# Antibody Fv design against a Planctomycetales anti-sigma factor antagonist

The target is an anti-sigma factor antagonist from Planctomycetales.

Target sequence: MSQKNRDVLVVYVNEPKLLDERVIGETAEELLKLVERAEKRMLLVNFQHVRFMSSAMLGKLVSLYKNCQKQKVNLKFSNVQKEIAEIFKITGMDKIFKIYGDENQALLAFEKDGWGI

Starting Fv, numbered sequentially along each chain: VH: EVQLQESGPSLVKPSQTLSLTCSVTGDSITRFAWSWIRKFPGNKLEYMGYISYSGRTYYHPSLKSRISITRDTSKNQYYLQLNSVTTEDTATYYCARGEPMYWGQGTSVTVSS VL: DIVLTQSPATLSVTPGDSVSLSCRASQSIDNQLHWYQQKSHESPRLLIKYANQLMSGIPSRFSGSGSGTDFTLSINSVETEDFGMYFCQQTYGRIDTFGGGTKLEIK

This is the structural model for those sequences.
Amino acid sequence: MSQKNRDVLVVYVNEPKLLDERVIGETAEELLKLVERAEKRMLLVNFQHVRFMSSAMLGKLVSLYKNCQKQKVNLKFSNVQKEIAEIFKITGMDKIFKIYGDENQALLAFEKDGWGI
Amino acid sequence: EVQLQESGPSLVKPSQTLSLTCSVTGDSITRFAWSWIRKFPGNKLEYMGYISYSGRTYYHPSLKSRISITRDTSKNQYYLQLNSVTTEDTATYYCARGEPMYWGQGTSVTVSS
Amino acid sequence: DIVLTQSPATLSVTPGDSVSLSCRASQSIDNQLHWYQQKSHESPRLLIKYANQLMSGIPSRFSGSGSGTDFTLSINSVETEDFGMYFCQQTYGRIDTFGGGTKLEIK
């Protein structure tokens, strides 16, 4: 995973297939560590490189969301591919997660709502 | 719990400057974006502009020549200044936090001779 | 400048009717459309955020749907407390805009 923006901690998930239990666990663990590193309490997870995601990974993302709420970190997702976005819709995750079409839209949203959760 | 309270004059004469204060408790104004919205007679809403968490300001194009939004972080307040008002500026003015918005109570302003 | 067009302007109904309110955007705004209720002399009340996310404390008879340019607020079995103005708002652009509103009134 890599970073780009000083005020908003932007994280790129570089694993194209979040299907294997080991890969899912390692990815989720690293994301949770990055919550503490979001010094301005603004975290963007960009999924542009992710093509497949299992229900197990969705569970990890819910845990990430709950952890961000507890630590008052504003969590946003961006660049979720169509197939994954449909899974979010079917499971109701689109009603929980703040998801934006691209990174620029997510960054604009942070500008307008800041660190607030 | 965040609370927003508008304050300022309820009557302003044409050509004068309208100045409003939004007092914020429960949150730091440096953590969010803060906006001004107005509702005209006839129930039309207009988003006037905002000051971002970083202090940058963005205004509705129709108001750009006469609007100013500022803040005082030590008082946890932010302000609207609208120059050269006319009777068409008669409205209820709201301050609001972030998006989706958490609104203040609103303050009615009449522009009249 | 993103224009939101709400229709109808006025909707006269009897309590118990089910209704749908339309908001159409002049360009795609993804899901960045929010619905407010405003009663006389009150501040706007957020009902639904991001097209379909019902706010805590809002009755389940309210729902939202749509994406892109066409959005709908539905009220299943209108109650007397539901009469008032309804506005849509977009947050896709840097400067928000509101629709012109739909007045929900008793027939």

All structures and binding effects described here are computed predictions, not measurements.

## 1. Heavy-chain 29 and light-chain 49

This variant puts valine in place of heavy-chain Ile29 and serine in place of light-chain framework Lys49, neither of which steadily touches the target. If the binder takes on both mutations, its engagement will likely be enhanced, so the variant becomes the running best.

The new residues make no steady contact either, but light-chain Tyr50 now packs against target Lys98 and Tyr100, and light-chain Gln53 hydrogen-bonds to the backbone of target Phe97. Removing a long, charged neighbor may let this loop settle closer, though neither mutation is tested alone.

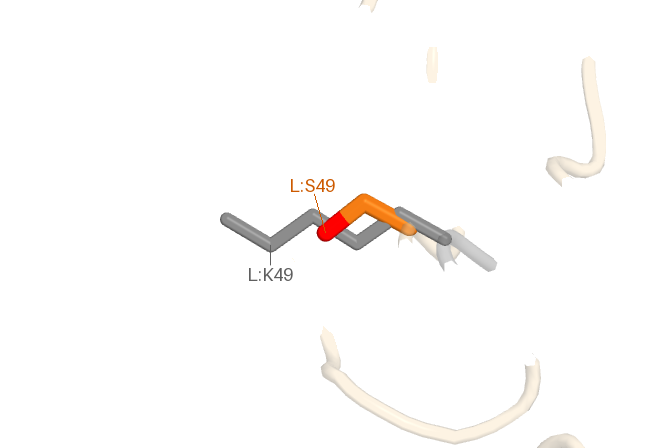
Serine in place of light-chain Lys49, with no target residue near enough to draw; close-ups show old side chains gray, new ones orange and target residues blue. The close-ups each come from a single predicted structure, whose polar contacts are dashed; a bond that most other predictions lack is treated as absent in the text.

## 2. Light-chain 32 and 52

Asparagine goes in place of light-chain Gln32, which touches target Tyr100 and Gln105, and arginine in place of light-chain Asn52, which hydrogen-bonds to target Asp94. Applied to the running best, the pair is predicted to disfavor binding strongly.

Asn32 bonds to target Ile99 and Tyr100 but misses Gln105. Arg52 forms a salt bridge with target Asp94 while approaching positively charged Lys95, and heavy-chain Tyr58 loses target Glu111. Repulsion and lost contacts may outweigh the new bonds.

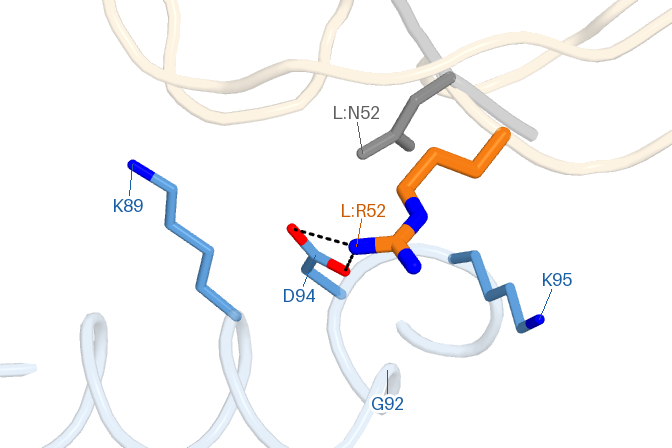
Arginine in place of light-chain Asn52, near target Asp94 and Lys95.

## 3. Light-chain 92

Glutamine goes in place of light-chain Tyr92, which packs against target Gln105 and hydrogen-bonds to it through its backbone. This mutation is expected to weaken binding greatly.

Gln92 still touches target Gln105, but the bond is gone. The aromatic ring may help hold CDR-L3 where its backbone can make that bond.

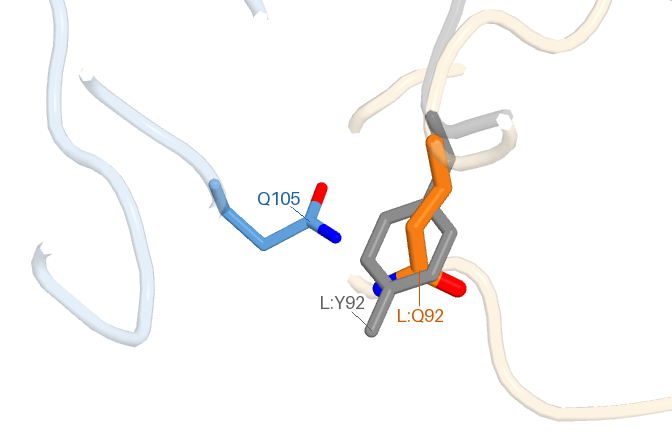
Glutamine in place of light-chain Tyr92, beside target Gln105.

## 4. Heavy-chain 34

Serine goes in place of heavy-chain Trp34, a CDR-H1 residue without steady target contact. The predicted call is enhanced binding, and the mutation joins the running best.

Ser34 also stays off the target, so the contacts do not explain the gain. An effect on loop shape is possible.

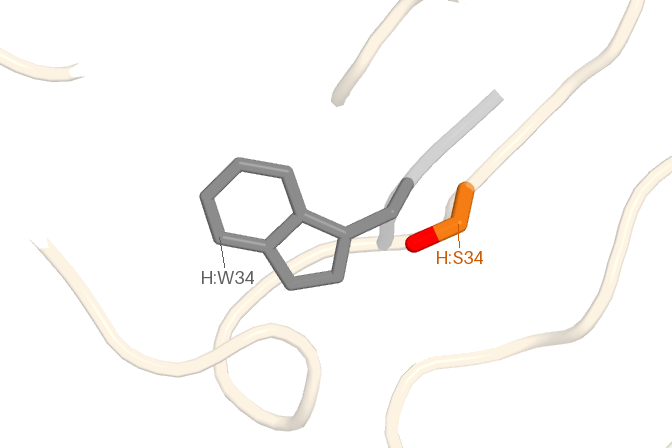
Serine in place of heavy-chain Trp34, with no target residue near enough to draw.

## 5. Heavy-chain 99 and light-chain 93

Aspartate goes in place of heavy-chain Glu99, which forms a salt bridge with target Lys112, and threonine in place of light-chain Gly93, whose backbone bonds to the same lysine. Evaluated together, they help predicted binding, and both are carried forward.

Both interactions survive, Asp99 adds a backbone-to-backbone hydrogen bond with target Lys112, and light-chain Gln53 gains packing against target Ile96. The shorter acid may draw CDR-H3 closer, or threonine may stiffen CDR-L3.

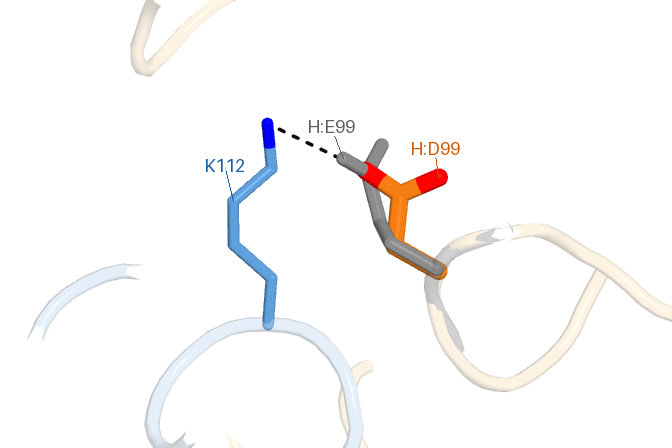
Aspartate in place of heavy-chain Glu99, beside target Lys112.

## 6. Heavy-chain 52 and light-chain 96

Alanine goes in place of heavy-chain Ser52, which rests against target Glu111, and tyrosine in place of light-chain Asp96, another salt-bridge partner of target Lys112. With these mutations, engagement will likely be severely impaired.

Ala52 keeps its contact. Tyr96 packs and hydrogen-bonds with the lysine, but both salt bridges disappear, as do the backbone bonds from heavy-chain Asp99 and light-chain Thr93. A new backbone bond from heavy-chain Ala33 apparently cannot compensate. A bulky neutral ring probably disrupts this acidic pocket.

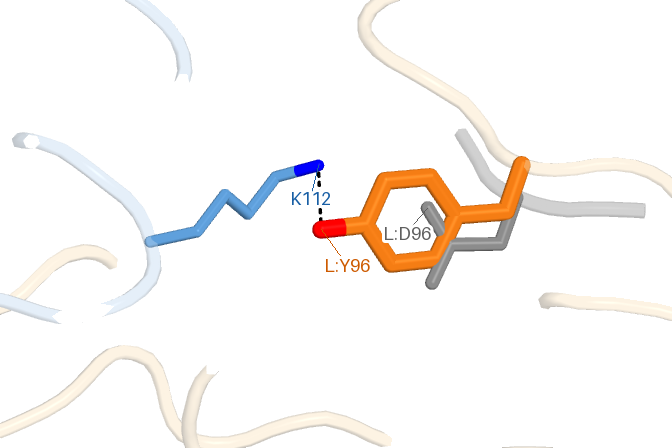
Tyrosine in place of light-chain Asp96, beside target Lys112.

## 7. Heavy-chain 53

Glutamine goes in place of heavy-chain Tyr53, which hydrogen-bonds to target Asp7 and lies against Met42, Glu111, Gly114 and Trp115. Applied to the running best, it disfavors binding in the model.

Gln53 bonds to the target backbone at Phe110 and Glu111 but packs only against Glu111, and heavy-chain Thr30 loses its bond to target Trp115. Polar bonds seem a poor trade for the ring's broad coverage.

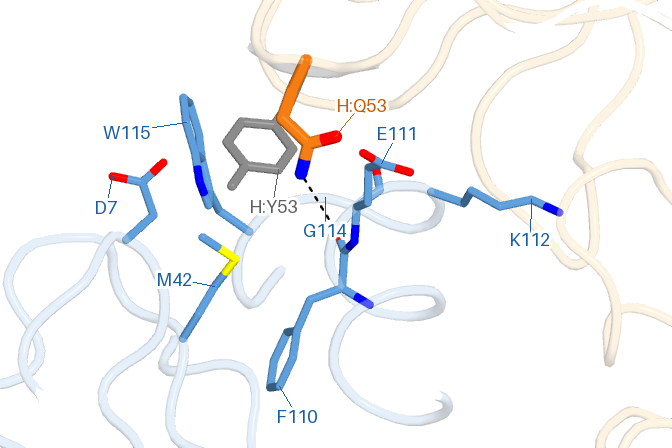
Glutamine in place of heavy-chain Tyr53, among target Asp7, Met42, Phe110, Glu111 and Trp115.

## 8. Light-chain 52 and 93

Tryptophan goes in place of light-chain Asn52, the partner of target Asp94, and aspartate in place of light-chain Thr93, whose backbone bonds to target Lys112. The pair is expected to weaken binding.

Trp52 covers target Asp94 and Lys95 and bonds to the Asp94 backbone, while Asp93 keeps the existing bond without adding a salt bridge. Heavy-chain Thr30 and Tyr53 lose target Trp115, suggesting an unfavorable shift of the whole Fv.

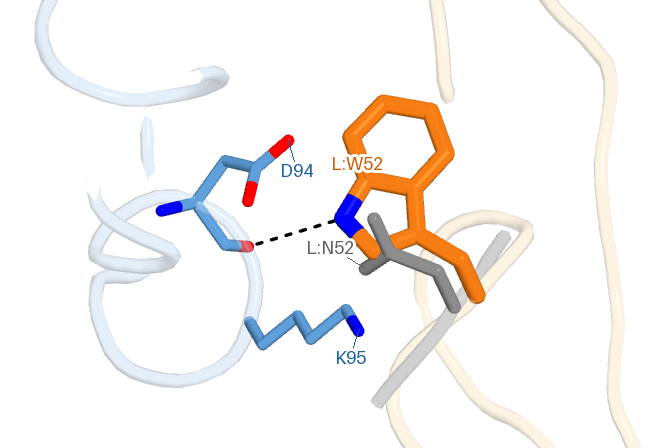
Tryptophan in place of light-chain Asn52, near target Asp94 and Lys95.

## 9. Heavy-chain 31 and 99

Tyrosine goes in place of heavy-chain Arg31, which packs against target Trp115 and bonds to the backbone of Trp115 and Gly116. Glutamine goes in place of heavy-chain Asp99, a partner of target Lys112. The prediction is reduced binding.

Tyr31 retains the packing and a backbone-to-backbone bond but lacks arginine's side-chain bonds. Neutral Gln99 touches target Lys112 and Asp113 without the salt bridge or backbone bond. Either loss could account for the result.

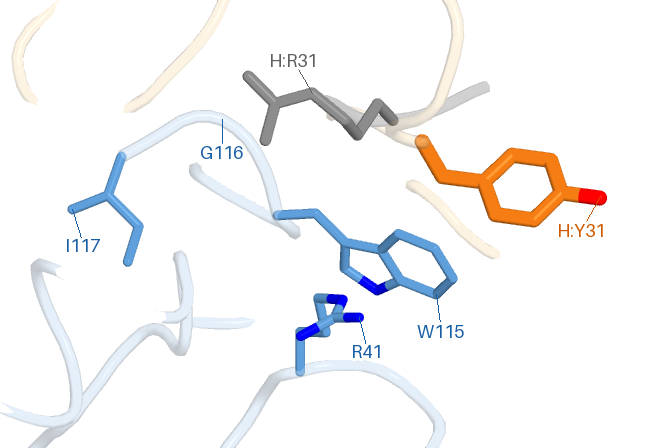
Tyrosine in place of heavy-chain Arg31, near target Arg41, Trp115 and Gly116.

## 10. Heavy-chain 31 and 50

Leucine goes in place of heavy-chain Arg31, which holds target Trp115 and Gly116, and glutamate in place of heavy-chain Tyr50, which flanks target Lys112. In the computed evaluation, these mutations hurt binding.

Leu31 only grazes the target, and heavy-chain Thr30 and Tyr53 also lose target Trp115. Glu50 touches the lysine without forming a salt bridge, so its charge probably does little to offset the loosened hold on the target's tail.

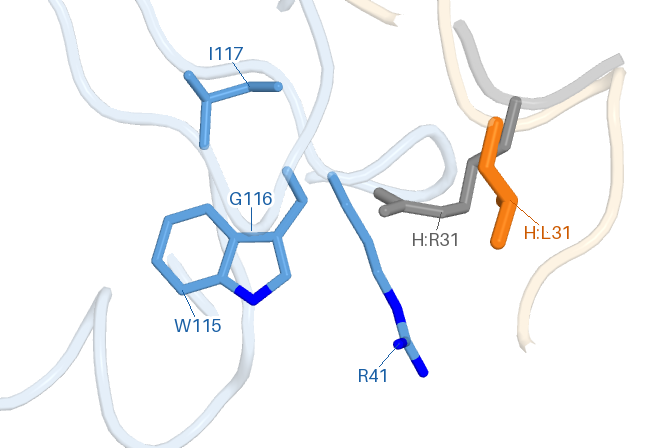
Leucine in place of heavy-chain Arg31, near target Trp115 and Gly116.

## 11. Heavy-chain 53

Phenylalanine goes in place of heavy-chain Tyr53, whose hydroxyl bonds to target Asp7 and whose ring covers the neighboring patch. If the binder takes on this mutation, engagement will likely be preserved. The running best keeps tyrosine.

Phe53 loses target Asp7 but still packs against Met42, Glu111, Gly114 and Trp115. Alongside variant 7, this suggests that the ring matters more than the hydroxyl.

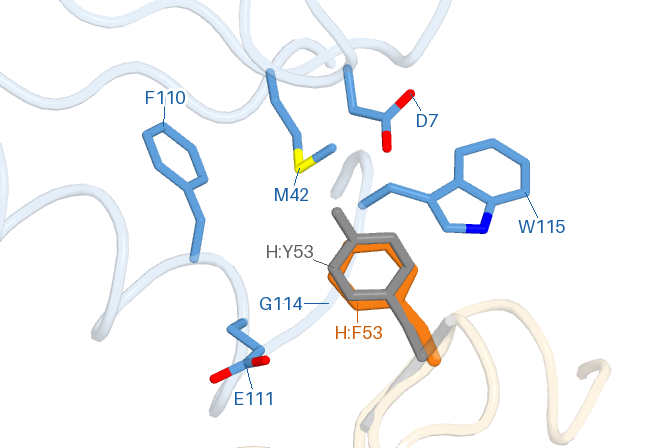
Phenylalanine in place of heavy-chain Tyr53, among target Asp7, Met42, Glu111 and Trp115.

## 12. Heavy-chain 31 and 33

Lysine goes in place of heavy-chain Arg31, the partner of target Trp115 and Gly116, and isoleucine in place of heavy-chain Ala33, which touches target Lys112. Applied to the running best, they strongly disfavor predicted binding.

Lys31 keeps the charge but not the side-chain hydrogen bonds. Ile33 touches the target lysine, while heavy-chain Tyr50 loses it and heavy-chain Ser52 loses target Glu111. Crowding by the branched side chain may add to the cost of replacing arginine.

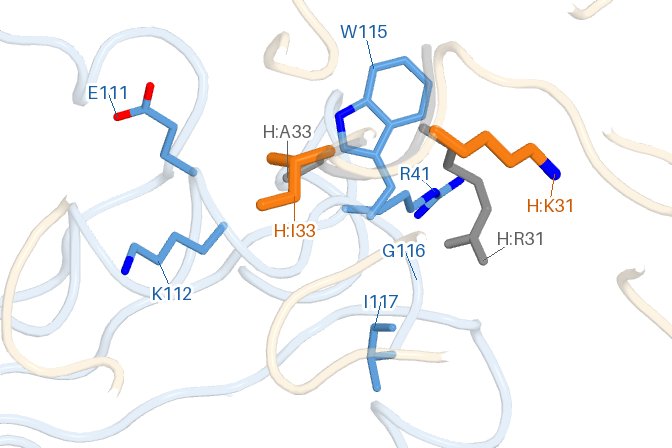
Lysine in place of heavy-chain Arg31 and isoleucine in place of heavy-chain Ala33, near target Glu111, Lys112 and Trp115.

## 13. Light-chain 50 and 92

Tryptophan goes in place of light-chain Tyr50, which packs against target Lys98 and Tyr100 and bonds to the latter. Leucine goes in place of light-chain Tyr92, the partner of target Gln105. The pair is expected to weaken binding sharply.

Both new residues keep the packing but lose the hydrogen bonds. Leu92 echoes Gln92 in variant 3, so removing Tyr92 might alone explain the drop.

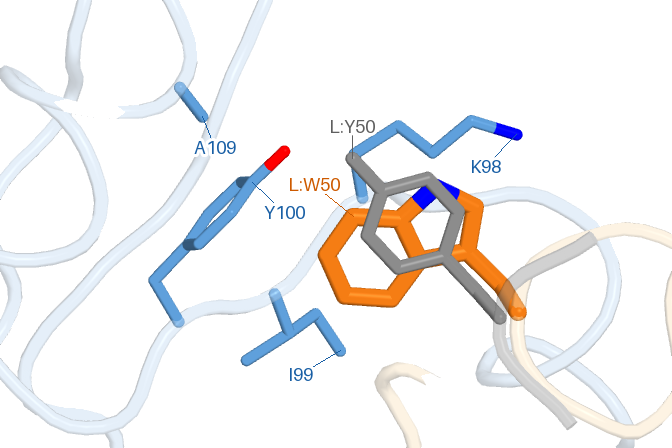
Tryptophan in place of light-chain Tyr50, beside target Lys98 and Tyr100.

## 14. Heavy-chain 53 and light-chain 52

Asparagine goes in place of heavy-chain Tyr53, which spans the patch around target Met42, and serine in place of light-chain Asn52, which bonds to target Asp94. The model calls this a reduction in binding.

Asn53 reaches only target Phe110 and Glu111, Ser52 scarcely meets the target, and heavy-chain Thr30 and Arg31 lose backbone bonds to target Trp115. This again fits a preference for a ring at heavy-chain 53, though serine may contribute.

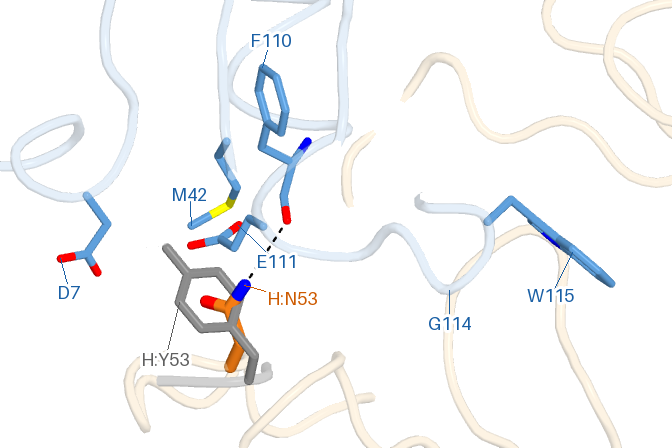
Asparagine in place of heavy-chain Tyr53, among target Met42, Phe110, Glu111 and Trp115.

## 15. Heavy-chain 31 and 52

Leucine goes in place of heavy-chain Arg31, which holds target Trp115 and Gly116, and histidine in place of heavy-chain Ser52, which touches target Glu111. When evaluated, the combination hurts modelled binding.

Leu31 has no lasting contact. His52 touches target Glu111, but heavy-chain Tyr53 loses its packing there and heavy-chain Tyr58 its hydrogen bond. The larger side chain may displace those neighbors, although the missing arginine could be enough.

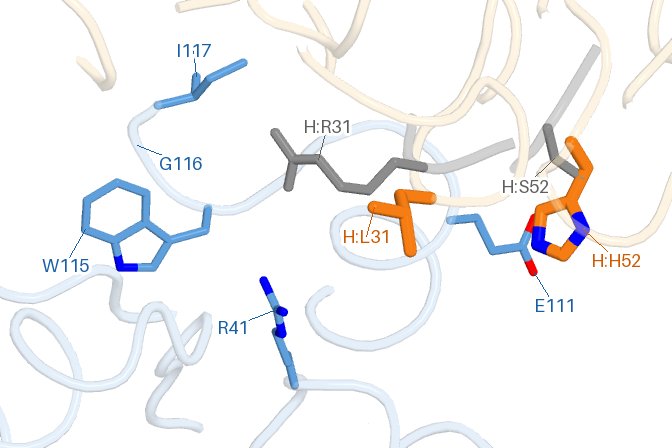
Leucine in place of heavy-chain Arg31 and histidine in place of heavy-chain Ser52, near target Glu111, Trp115 and Gly116.

## 16. Heavy-chain 32 and 98

Lysine goes in place of heavy-chain Phe32 and aspartate in place of heavy-chain Gly98. Both original residues only brush the target around Asp113. If the binder takes on this pair, engagement will likely be impaired.

Lys32 bonds to the backbone of target Asp113, but Asp98 brings a negative charge beside that acid. Heavy-chain Asp99 and light-chain Thr93 lose their backbone bonds to target Lys112, so repulsion may be disturbing the pocket.

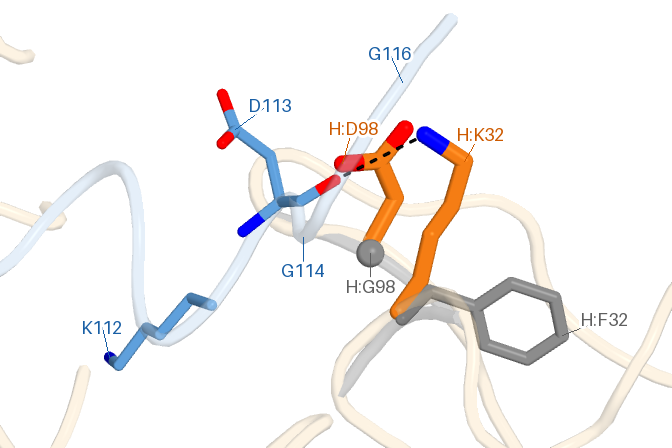
Lysine in place of heavy-chain Phe32 and aspartate in place of heavy-chain Gly98, near target Lys112 and Asp113.

## The best design and what the target favors

The best design is variant 5, carrying heavy-chain Val29, Ser34 and Asp99 with light-chain Ser49 and Thr93. It is predicted to bind far better than the starting Fv, with a confidently modelled interface.

Final sequence: VH: EVQLQESGPSLVKPSQTLSLTCSVTGDSVTRFASSWIRKFPGNKLEYMGYISYSGRTYYHPSLKSRISITRDTSKNQYYLQLNSVTTEDTATYYCARGDPMYWGQGTSVTVSS VL: DIVLTQSPATLSVTPGDSVSLSCRASQSIDNQLHWYQQKSHESPRLLISYANQLMSGIPSRFSGSGSGTDFTLSINSVETEDFGMYFCQQTYTRIDTFGGGTKLEIK

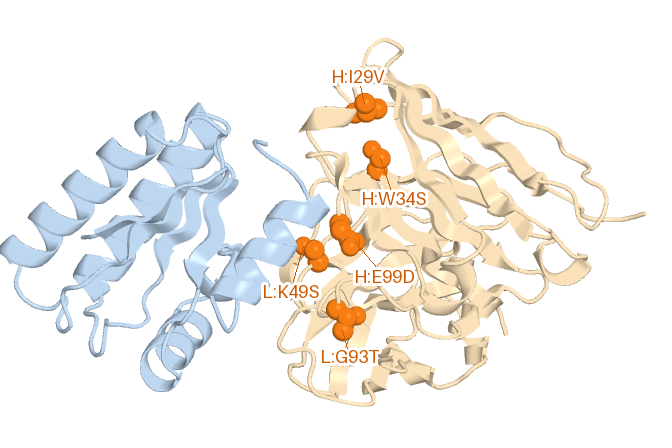
The final complex, with the target pale blue, the binder pale orange and side chains that differ from the start as orange spheres.

The predictions favor an acidic pocket around target Lys112, formed by heavy-chain Asp99 and light-chain Asp96 and supported by CDR-L3 backbone bonds. Next to it, they favor tyrosine or phenylalanine at heavy-chain 53 over target Met42 and Trp115, and arginine at heavy-chain 31 to bond to the target's tail. On the light chain, they favor Tyr92 against target Gln105, Tyr50 against target Lys98 and Tyr100, and the polar Asn52 and Gln53 near target Asp94. Smaller side chains away from the interface also feature in the predicted gains, most clearly at heavy-chain 34.

The predictions argue against neutralizing either pocket acid, losing the rings at heavy-chain 53 or light-chain 92, enlarging heavy-chain 33 or 52, and placing like charges beside target Lys95 or Asp113. Only the advice on heavy-chain 34 and 53 and light-chain 92 rests on single mutations; the remainder is inferred from paired mutations and modelled contacts.